Researcher: The target is an isochorismatase-like domain-containing protein, with this sequence: MKVGNFSEQDVYNLSRKAYNEGNAQFEIITDKCALLVIDMQNEFVKPHWSPDWVPEATRQVPRIKRLIEHCRNKNIPVIFTVYSKTHNYLDRPITGKFMPGRYSELDIDFSQFYVEGRVWHELTPKEGEIVIKKSSYGAFYDTPLETILKNMGKDTVIISGTVTNFCCGATARQAYERSFKVIFGSDVTSSDDPEMQEPELKVLRKGFAKVLTSDEIIEALD

The starting design is an 84-residue minibinder: GYDLSNEDEMYAVIMIMLSALENAWDVMRAQGASDDDLLDEALSRYNDFMEEYGDEIDLDYLRDYLESFLKYNGYEQFLPYFRR

Predicted complex (target, then binder):
């Protein structure tokens, strides 16, 4: 066994390959997959309505719609999440109050946002499809998601939605820590700043997930 | 500007118009507007959109989303008033 002659360049080259090419080596098994559609709700998707609008989330809707339809055709469960105000905020991390939004610079009434957490109408869940209300970033945080997935016999989650480097990325990490295989959709997730997309994809590719385009996911789920 | 040869951009510009209409309808209904008032607003915004994008937009694509939007909002009966 050889130890101990790695240059700085050697270790950076290894890291860069992992960030760019990815490390994940699991096979994708269709019957073990569930699709998560994270927070594709009016507050993030509806143009001009909320100060939290993610314009890239609107642009990705046609691709997410195609992925959802493929999963339905293959009898792959499609599970939606929405972030909403519930339980007088008793159901979420109190430390969130230390991360206030920058909304004091705006003259708007915030009381209407996140009340219902309505999925964007072009992605309306079908009868029988699960919609989970989340109280924080990650979809597994104090939700029944893990139990639901395990009772369905799923060991692989496909992540789509918004925001890439918040709710989607947090969910990917939570799934990994719960022994789920993670597929992260590079063009069916979106960030509130396009420059933040690739940095998050790099982290996920190296350590947490297979990072694939929607076309690659659809091909793999045949 | 928007590159309407790109589906992402075409979807976005259509949804910008429809969402602005939906927001206007919410205000108008809260103020007691009639269905005729709502139709007039929708036609005005559609005509403005067509003036700006009508030569570039995929018309079948636009009409599919317009129909879906009208059905979703409970105004499918408005569809015949929109010029193809």

How does it sit on the target?

Modeller: The structures and binding effects here are all predicted, not measured. Binder helix 1 lies across a helical patch around target T58 and P62 and the loops carrying K46, H48 and W120. Binder helix 3 rests against target H121 and E122. This design is the first baseline.

Researcher: Binder M15 rests on target W120, and binder E22 forms a salt bridge with target K46. How would M15V/E22Q, both in helix 1, fare?

Modeller: Likely far worse than the baseline, with no reliable bound arrangement. Valine is shorter and less suited to a helix, and glutamine lacks the charge, but either mutation could be responsible.

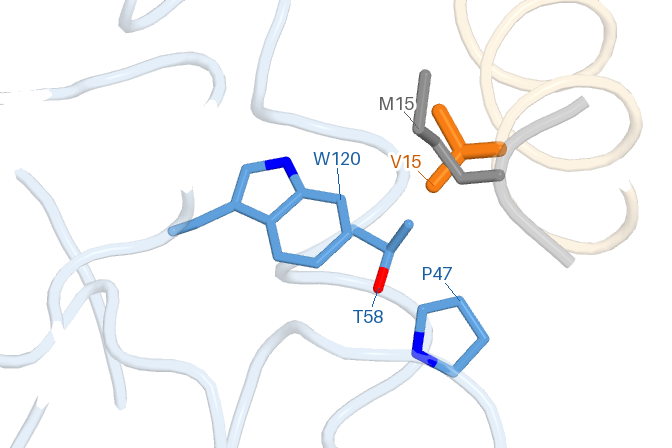
M15V beside target P47, T58 and W120, with the old side chain gray, the new one orange and target residues blue. Here and below, any dashes link polar atoms that lie close in one sampled model; the text follows the consensus of the predictions, so the two can differ.

Researcher: Binder Y11, in helix 1, sits against target T58, V61 and P62 and hydrogen-bonds to W120. Does Y11T make a better or worse binder?

Modeller: A far worse one, as predicted, and its placement becomes uncertain. Threonine keeps a hydroxyl but probably cannot reach as far as tyrosine.

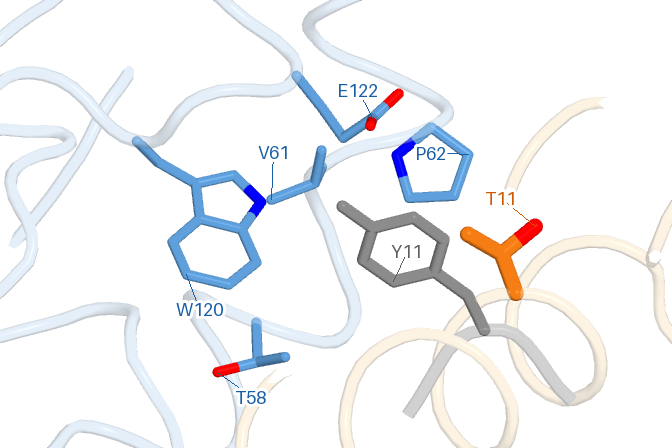
Y11T with target T58, V61, P62 and W120.

Researcher: Y11W puts a larger ring at those same contacts. Which binds more strongly, this design or the baseline?

Modeller: The baseline, by a wide predicted margin. The variant has no dependable pose. Tryptophan may be too bulky, or hold its hydrogen-bond donor in an unsuitable place.

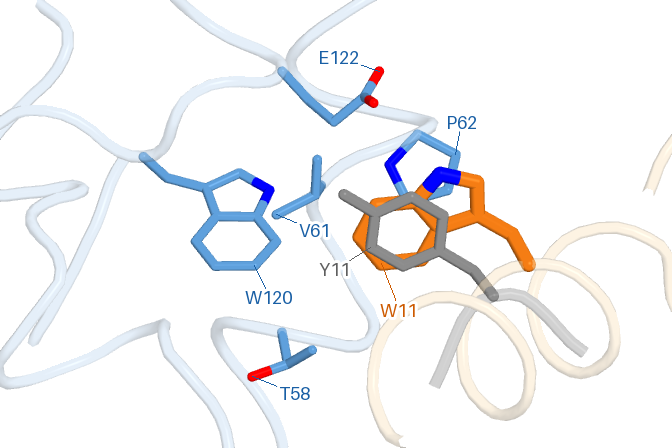
Y11W with target T58, V61, P62 and W120.

Researcher: Does Y11M, exchanging that tyrosine for a flexible hydrophobic chain, weaken or strengthen binding?

Modeller: It greatly weakens predicted binding, leaving no convincing complex. Methionine offers neither the flat ring nor the hydroxyl, so hydrophobicity alone seems insufficient.

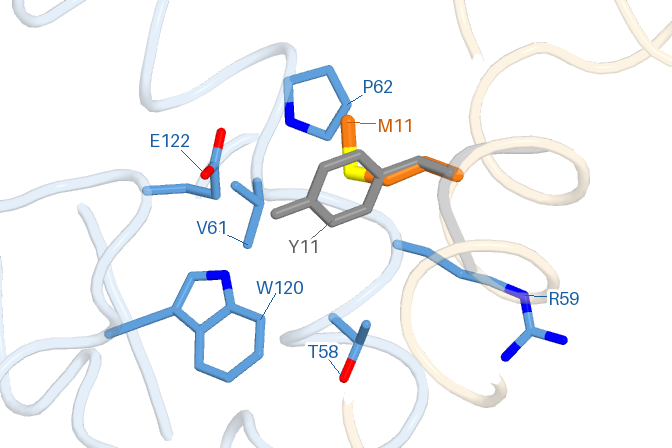
Y11M laid onto the baseline pose, near target T58, V61, P62 and W120.

Researcher: Y11H puts a smaller, polar ring in the tyrosine's place. Is affinity expected to increase?

Modeller: No, a large decrease is expected, again without a trustworthy pose. Together these substitutions suggest that the site needs tyrosine's particular combination of ring size and hydroxyl reach.

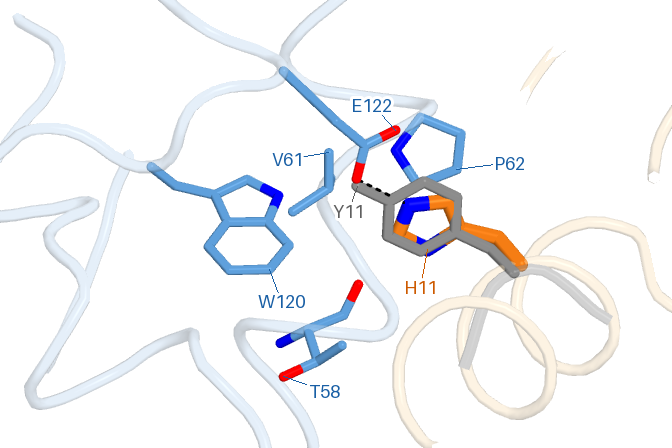
Y11H with target T58, V61, P62 and W120.

Researcher: Binder E9, in helix 1, makes a salt bridge with target R59. Tell me whether E9G improves affinity.

Modeller: No, predicted affinity is steady, so the starting design remains the baseline. Glycine makes no lasting contact, while binder Y2 now touches target R59. That may compensate, or the salt bridge may contribute little.

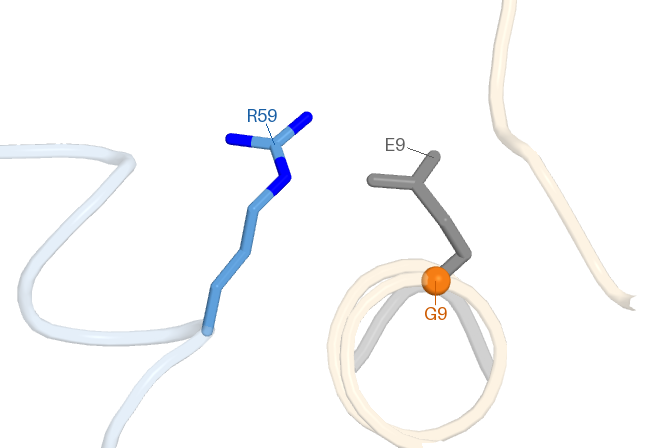
E9G beside target R59.

Researcher: Binder I16, in helix 1, leans on target P47 and H48. How would I16Y fare?

Modeller: Likely better, and it becomes the baseline. Y16 keeps both contacts, reaches target W53 and makes a backbone hydrogen bond with target H48. The broader ring plausibly covers these loop residues better, outweighing the contacts that binder S19 and N23 lose with target K46.

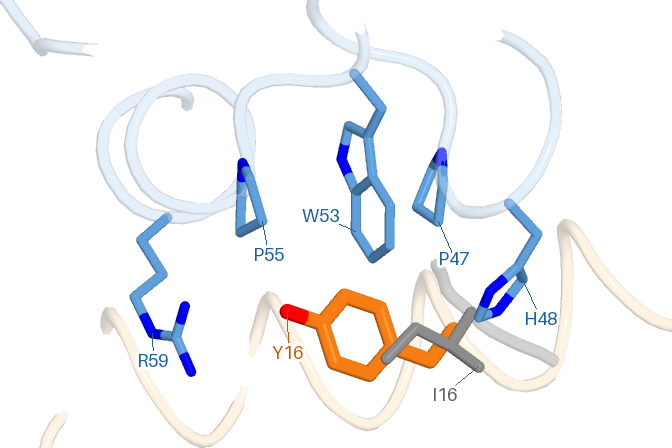
I16Y with target P47, H48 and W53.

Researcher: In helix 3, binder Y65 lies against target E122, while binder E67 has no consistent partner on the target. Is Y65H/E67R a better or worse binder?

Modeller: A better one, by prediction, so both mutations join the baseline. H65 only grazes target E122, and R67 makes no stable contact. However, binder Y11 now touches and hydrogen-bonds to E122, and binder S19 regains target K46. The smaller histidine may free E122 for Y11, though the charge reversal could also matter, and neither mutation is isolated.

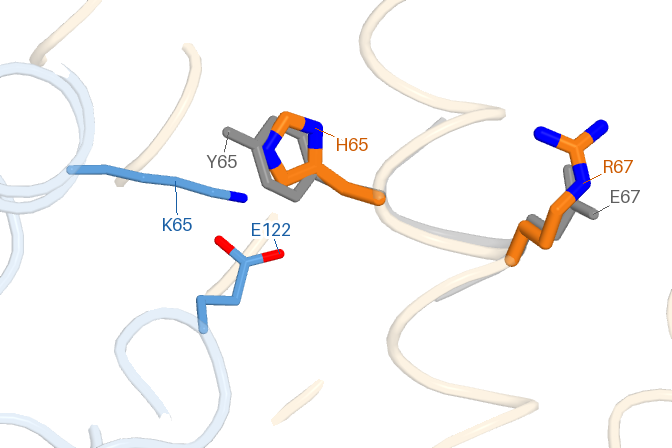
Y65H/E67R with target K65 and E122.

Researcher: Binder F69, also in helix 3, makes no persistent target contact. Rank F69H against the baseline.

Modeller: They look equivalent in the predictions, and F69 stays. H69 does not engage the target either, which may explain the tolerance. Binder S19 trades packing against target K46 for hydrogen bonds to K46 and the P47 backbone.

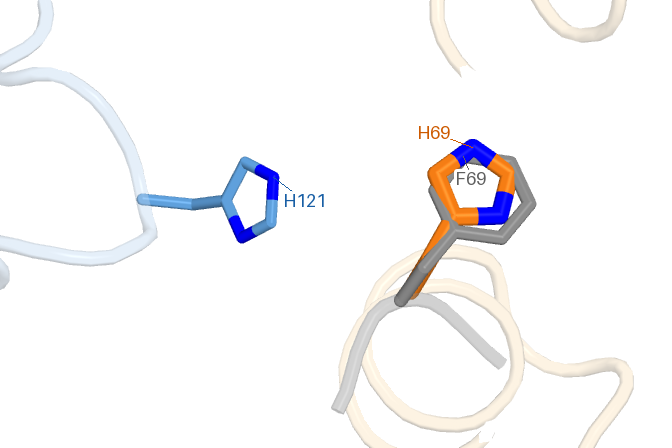
F69H with target H121.

Researcher: Binder Y11 now engages target E122 as well as T58, V61, P62 and W120, and binder Y72, in helix 3, rests on target H121. Does Y11K/Y72L weaken or strengthen binding?

Modeller: It sharply weakens modelled binding, and no reliable pose emerges. Losing Y11 is the likely cause, given the single mutations there, although Y72L may contribute.

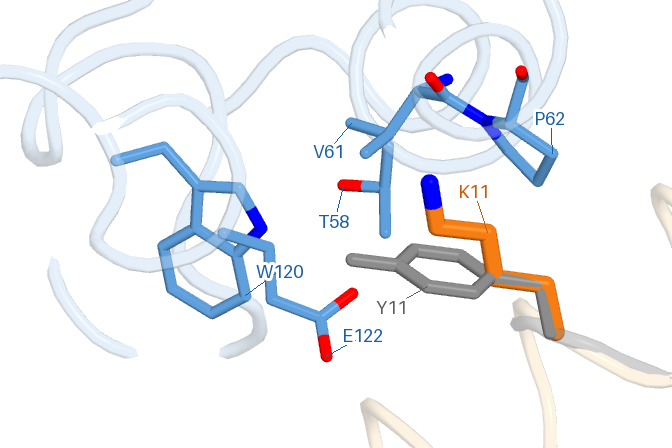
Y11K laid onto the baseline pose, near target T58, P62, W120 and E122.

Researcher: Binder Y16 contacts target P47, H48 and W53, and in this baseline binder N23, in helix 1, again hydrogen-bonds to target K46. Is Y16V/N23D expected to increase affinity?

Modeller: No, little change is expected, and the baseline stands. V16 keeps target P47 and H48 but loses W53 and the backbone hydrogen bond. D23 forms a salt bridge with target K46, and binder A12 settles against target R59. These gains may offset the lost ring.

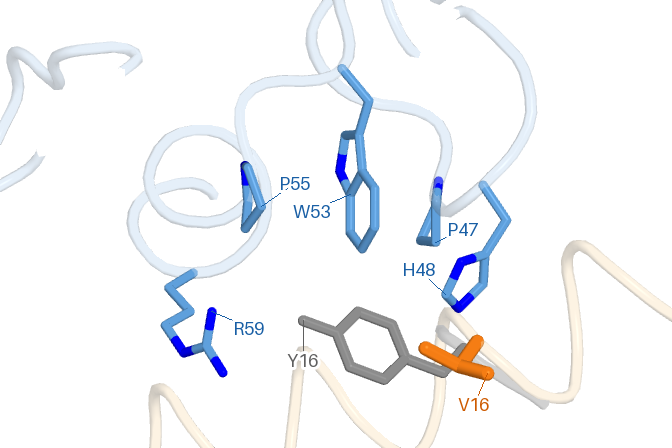
Y16V with target P47, H48 and W53.

Researcher: Y16V/Y72R removes that same ring along with the tyrosine resting on target H121. Does it improve affinity?

Modeller: No, predicted affinity drops. V16 again holds only target P47 and H48. R72 touches and hydrogen-bonds to target H121, and binder E9 adds packing against target R59. Those contacts may not make up for Y16, or arginine may carry its own cost.

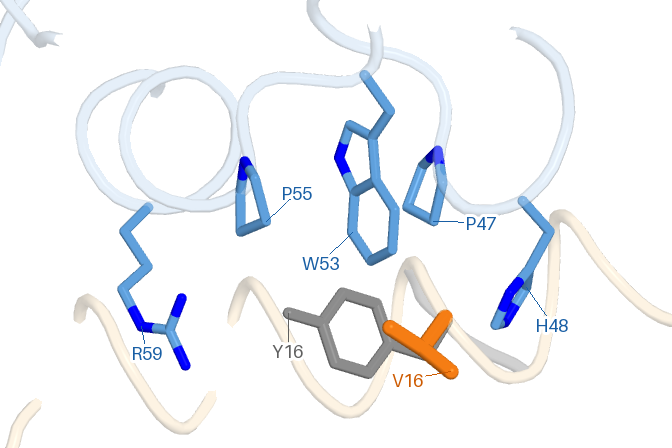
Y16V with target P47, H48, W53 and P55.

Researcher: Y11I/S68R replaces the tyrosine between target P62 and W120, plus a helix 3 serine that just brushes target E122. How would it fare?

Modeller: Likely far worse than the baseline, with no credible placement. Isoleucine cannot supply tyrosine's ring or side-chain hydrogen bonds, which fits the other Y11 results, but the effect of S68R cannot be separated.

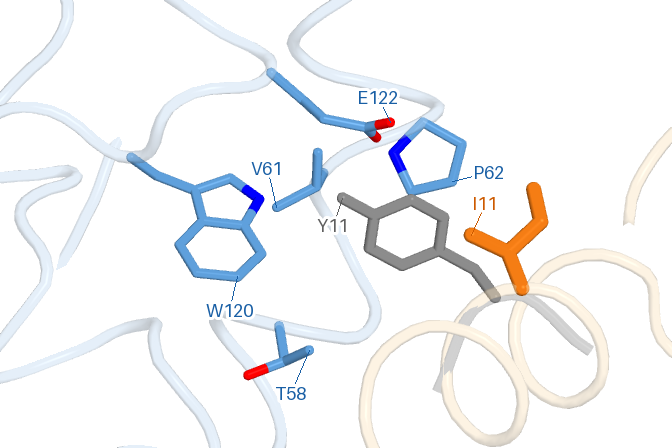
Y11I laid onto the baseline pose, near target T58, P62, W120 and E122.

Researcher: Binder D8, in helix 1, touches target R59 and forms a salt bridge with R63. Does D8Y make a better or worse binder?

Modeller: Neither; predicted binding stays comparable, and D8 is kept. Y8 lies against target R59, P62 and R63 and hydrogen-bonds to R66, while binder S19 bonds to the target P47 backbone. But the salt bridge goes, and binder E7 leaves target P62, so the changes may cancel.

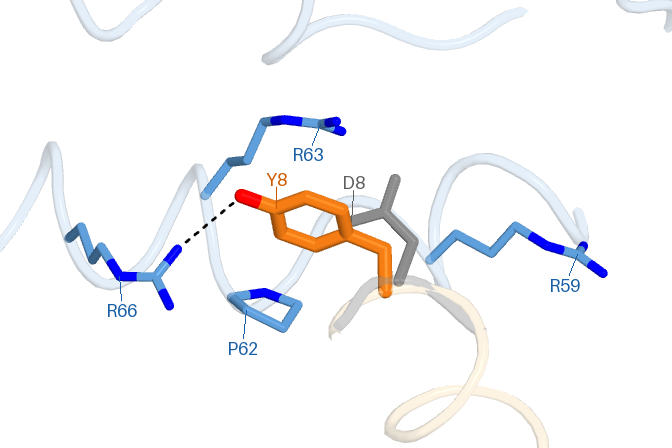
D8Y with target R59, P62, R63 and R66.

Researcher: Binder A12, in helix 1, scarcely reaches target R59. Which binds more strongly, A12F or the baseline?

Modeller: The variant is predicted to be stronger and becomes the baseline. F12 nestles against target W53, P55, T58 and R59, probably filling space that alanine leaves empty. Binder E9 gains packing against target R59, while binder Y16 loses target P47.

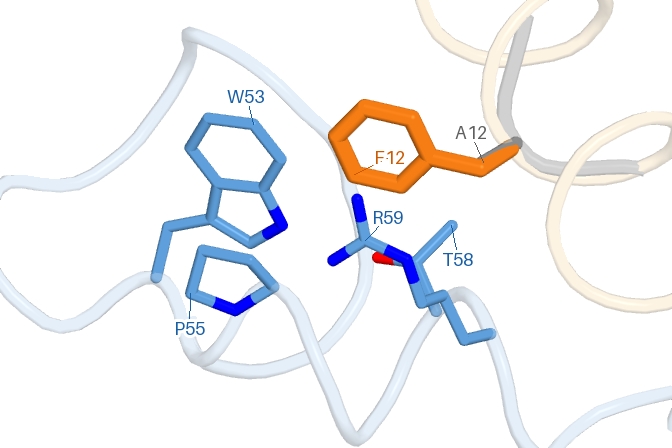
A12F with target W53, P55, T58 and R59.

Researcher: Which design is best overall?

Modeller: The one carrying A12F/I16Y/Y65H/E67R. It is predicted to bind far better than the start, with a confidently modelled interface. Its sequence is: GYDLSNEDEMYFVIMYMLSALENAWDVMRAQGASDDDLLDEALSRYNDFMEEYGDEIDLDYLRDHLRSFLKYNGYEQFLPYFRR

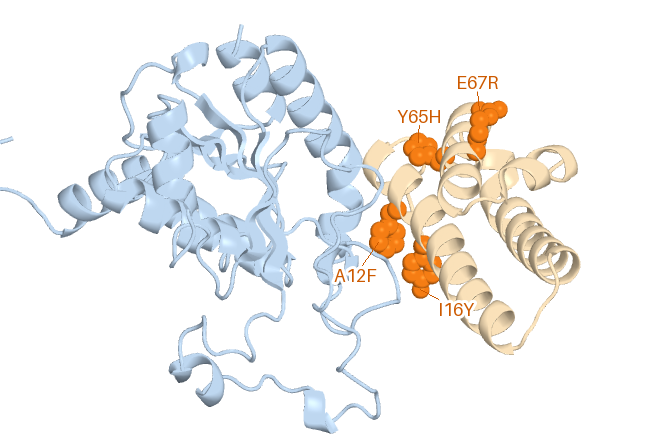
The final complex, with the target pale blue, the binder pale orange and the A12F/I16Y/Y65H/E67R side chains as orange spheres.

Researcher: What does this target want from a binder?

Modeller: The predictions favor an aromatic face on helix 1. Its anchor is binder Y11, set against target T58, V61 and P62 and hydrogen-bonded to W120 and E122. Phenylalanine at binder position 12 and tyrosine at 16 extend that face over target W53 and its surroundings. On helix 3, binder H65 and R67 are favored as a pair.

Acidic binder residues meet target K46, R59 and R63 around this core, though D8 and E9 can each be replaced with little predicted change in binding, and an extra ring at position 8 brings no clear gain. Above all, the predictions argue against replacing Y11, even with another aromatic. They also favor keeping binder M15, E22 and Y72, although that evidence comes only from paired mutations.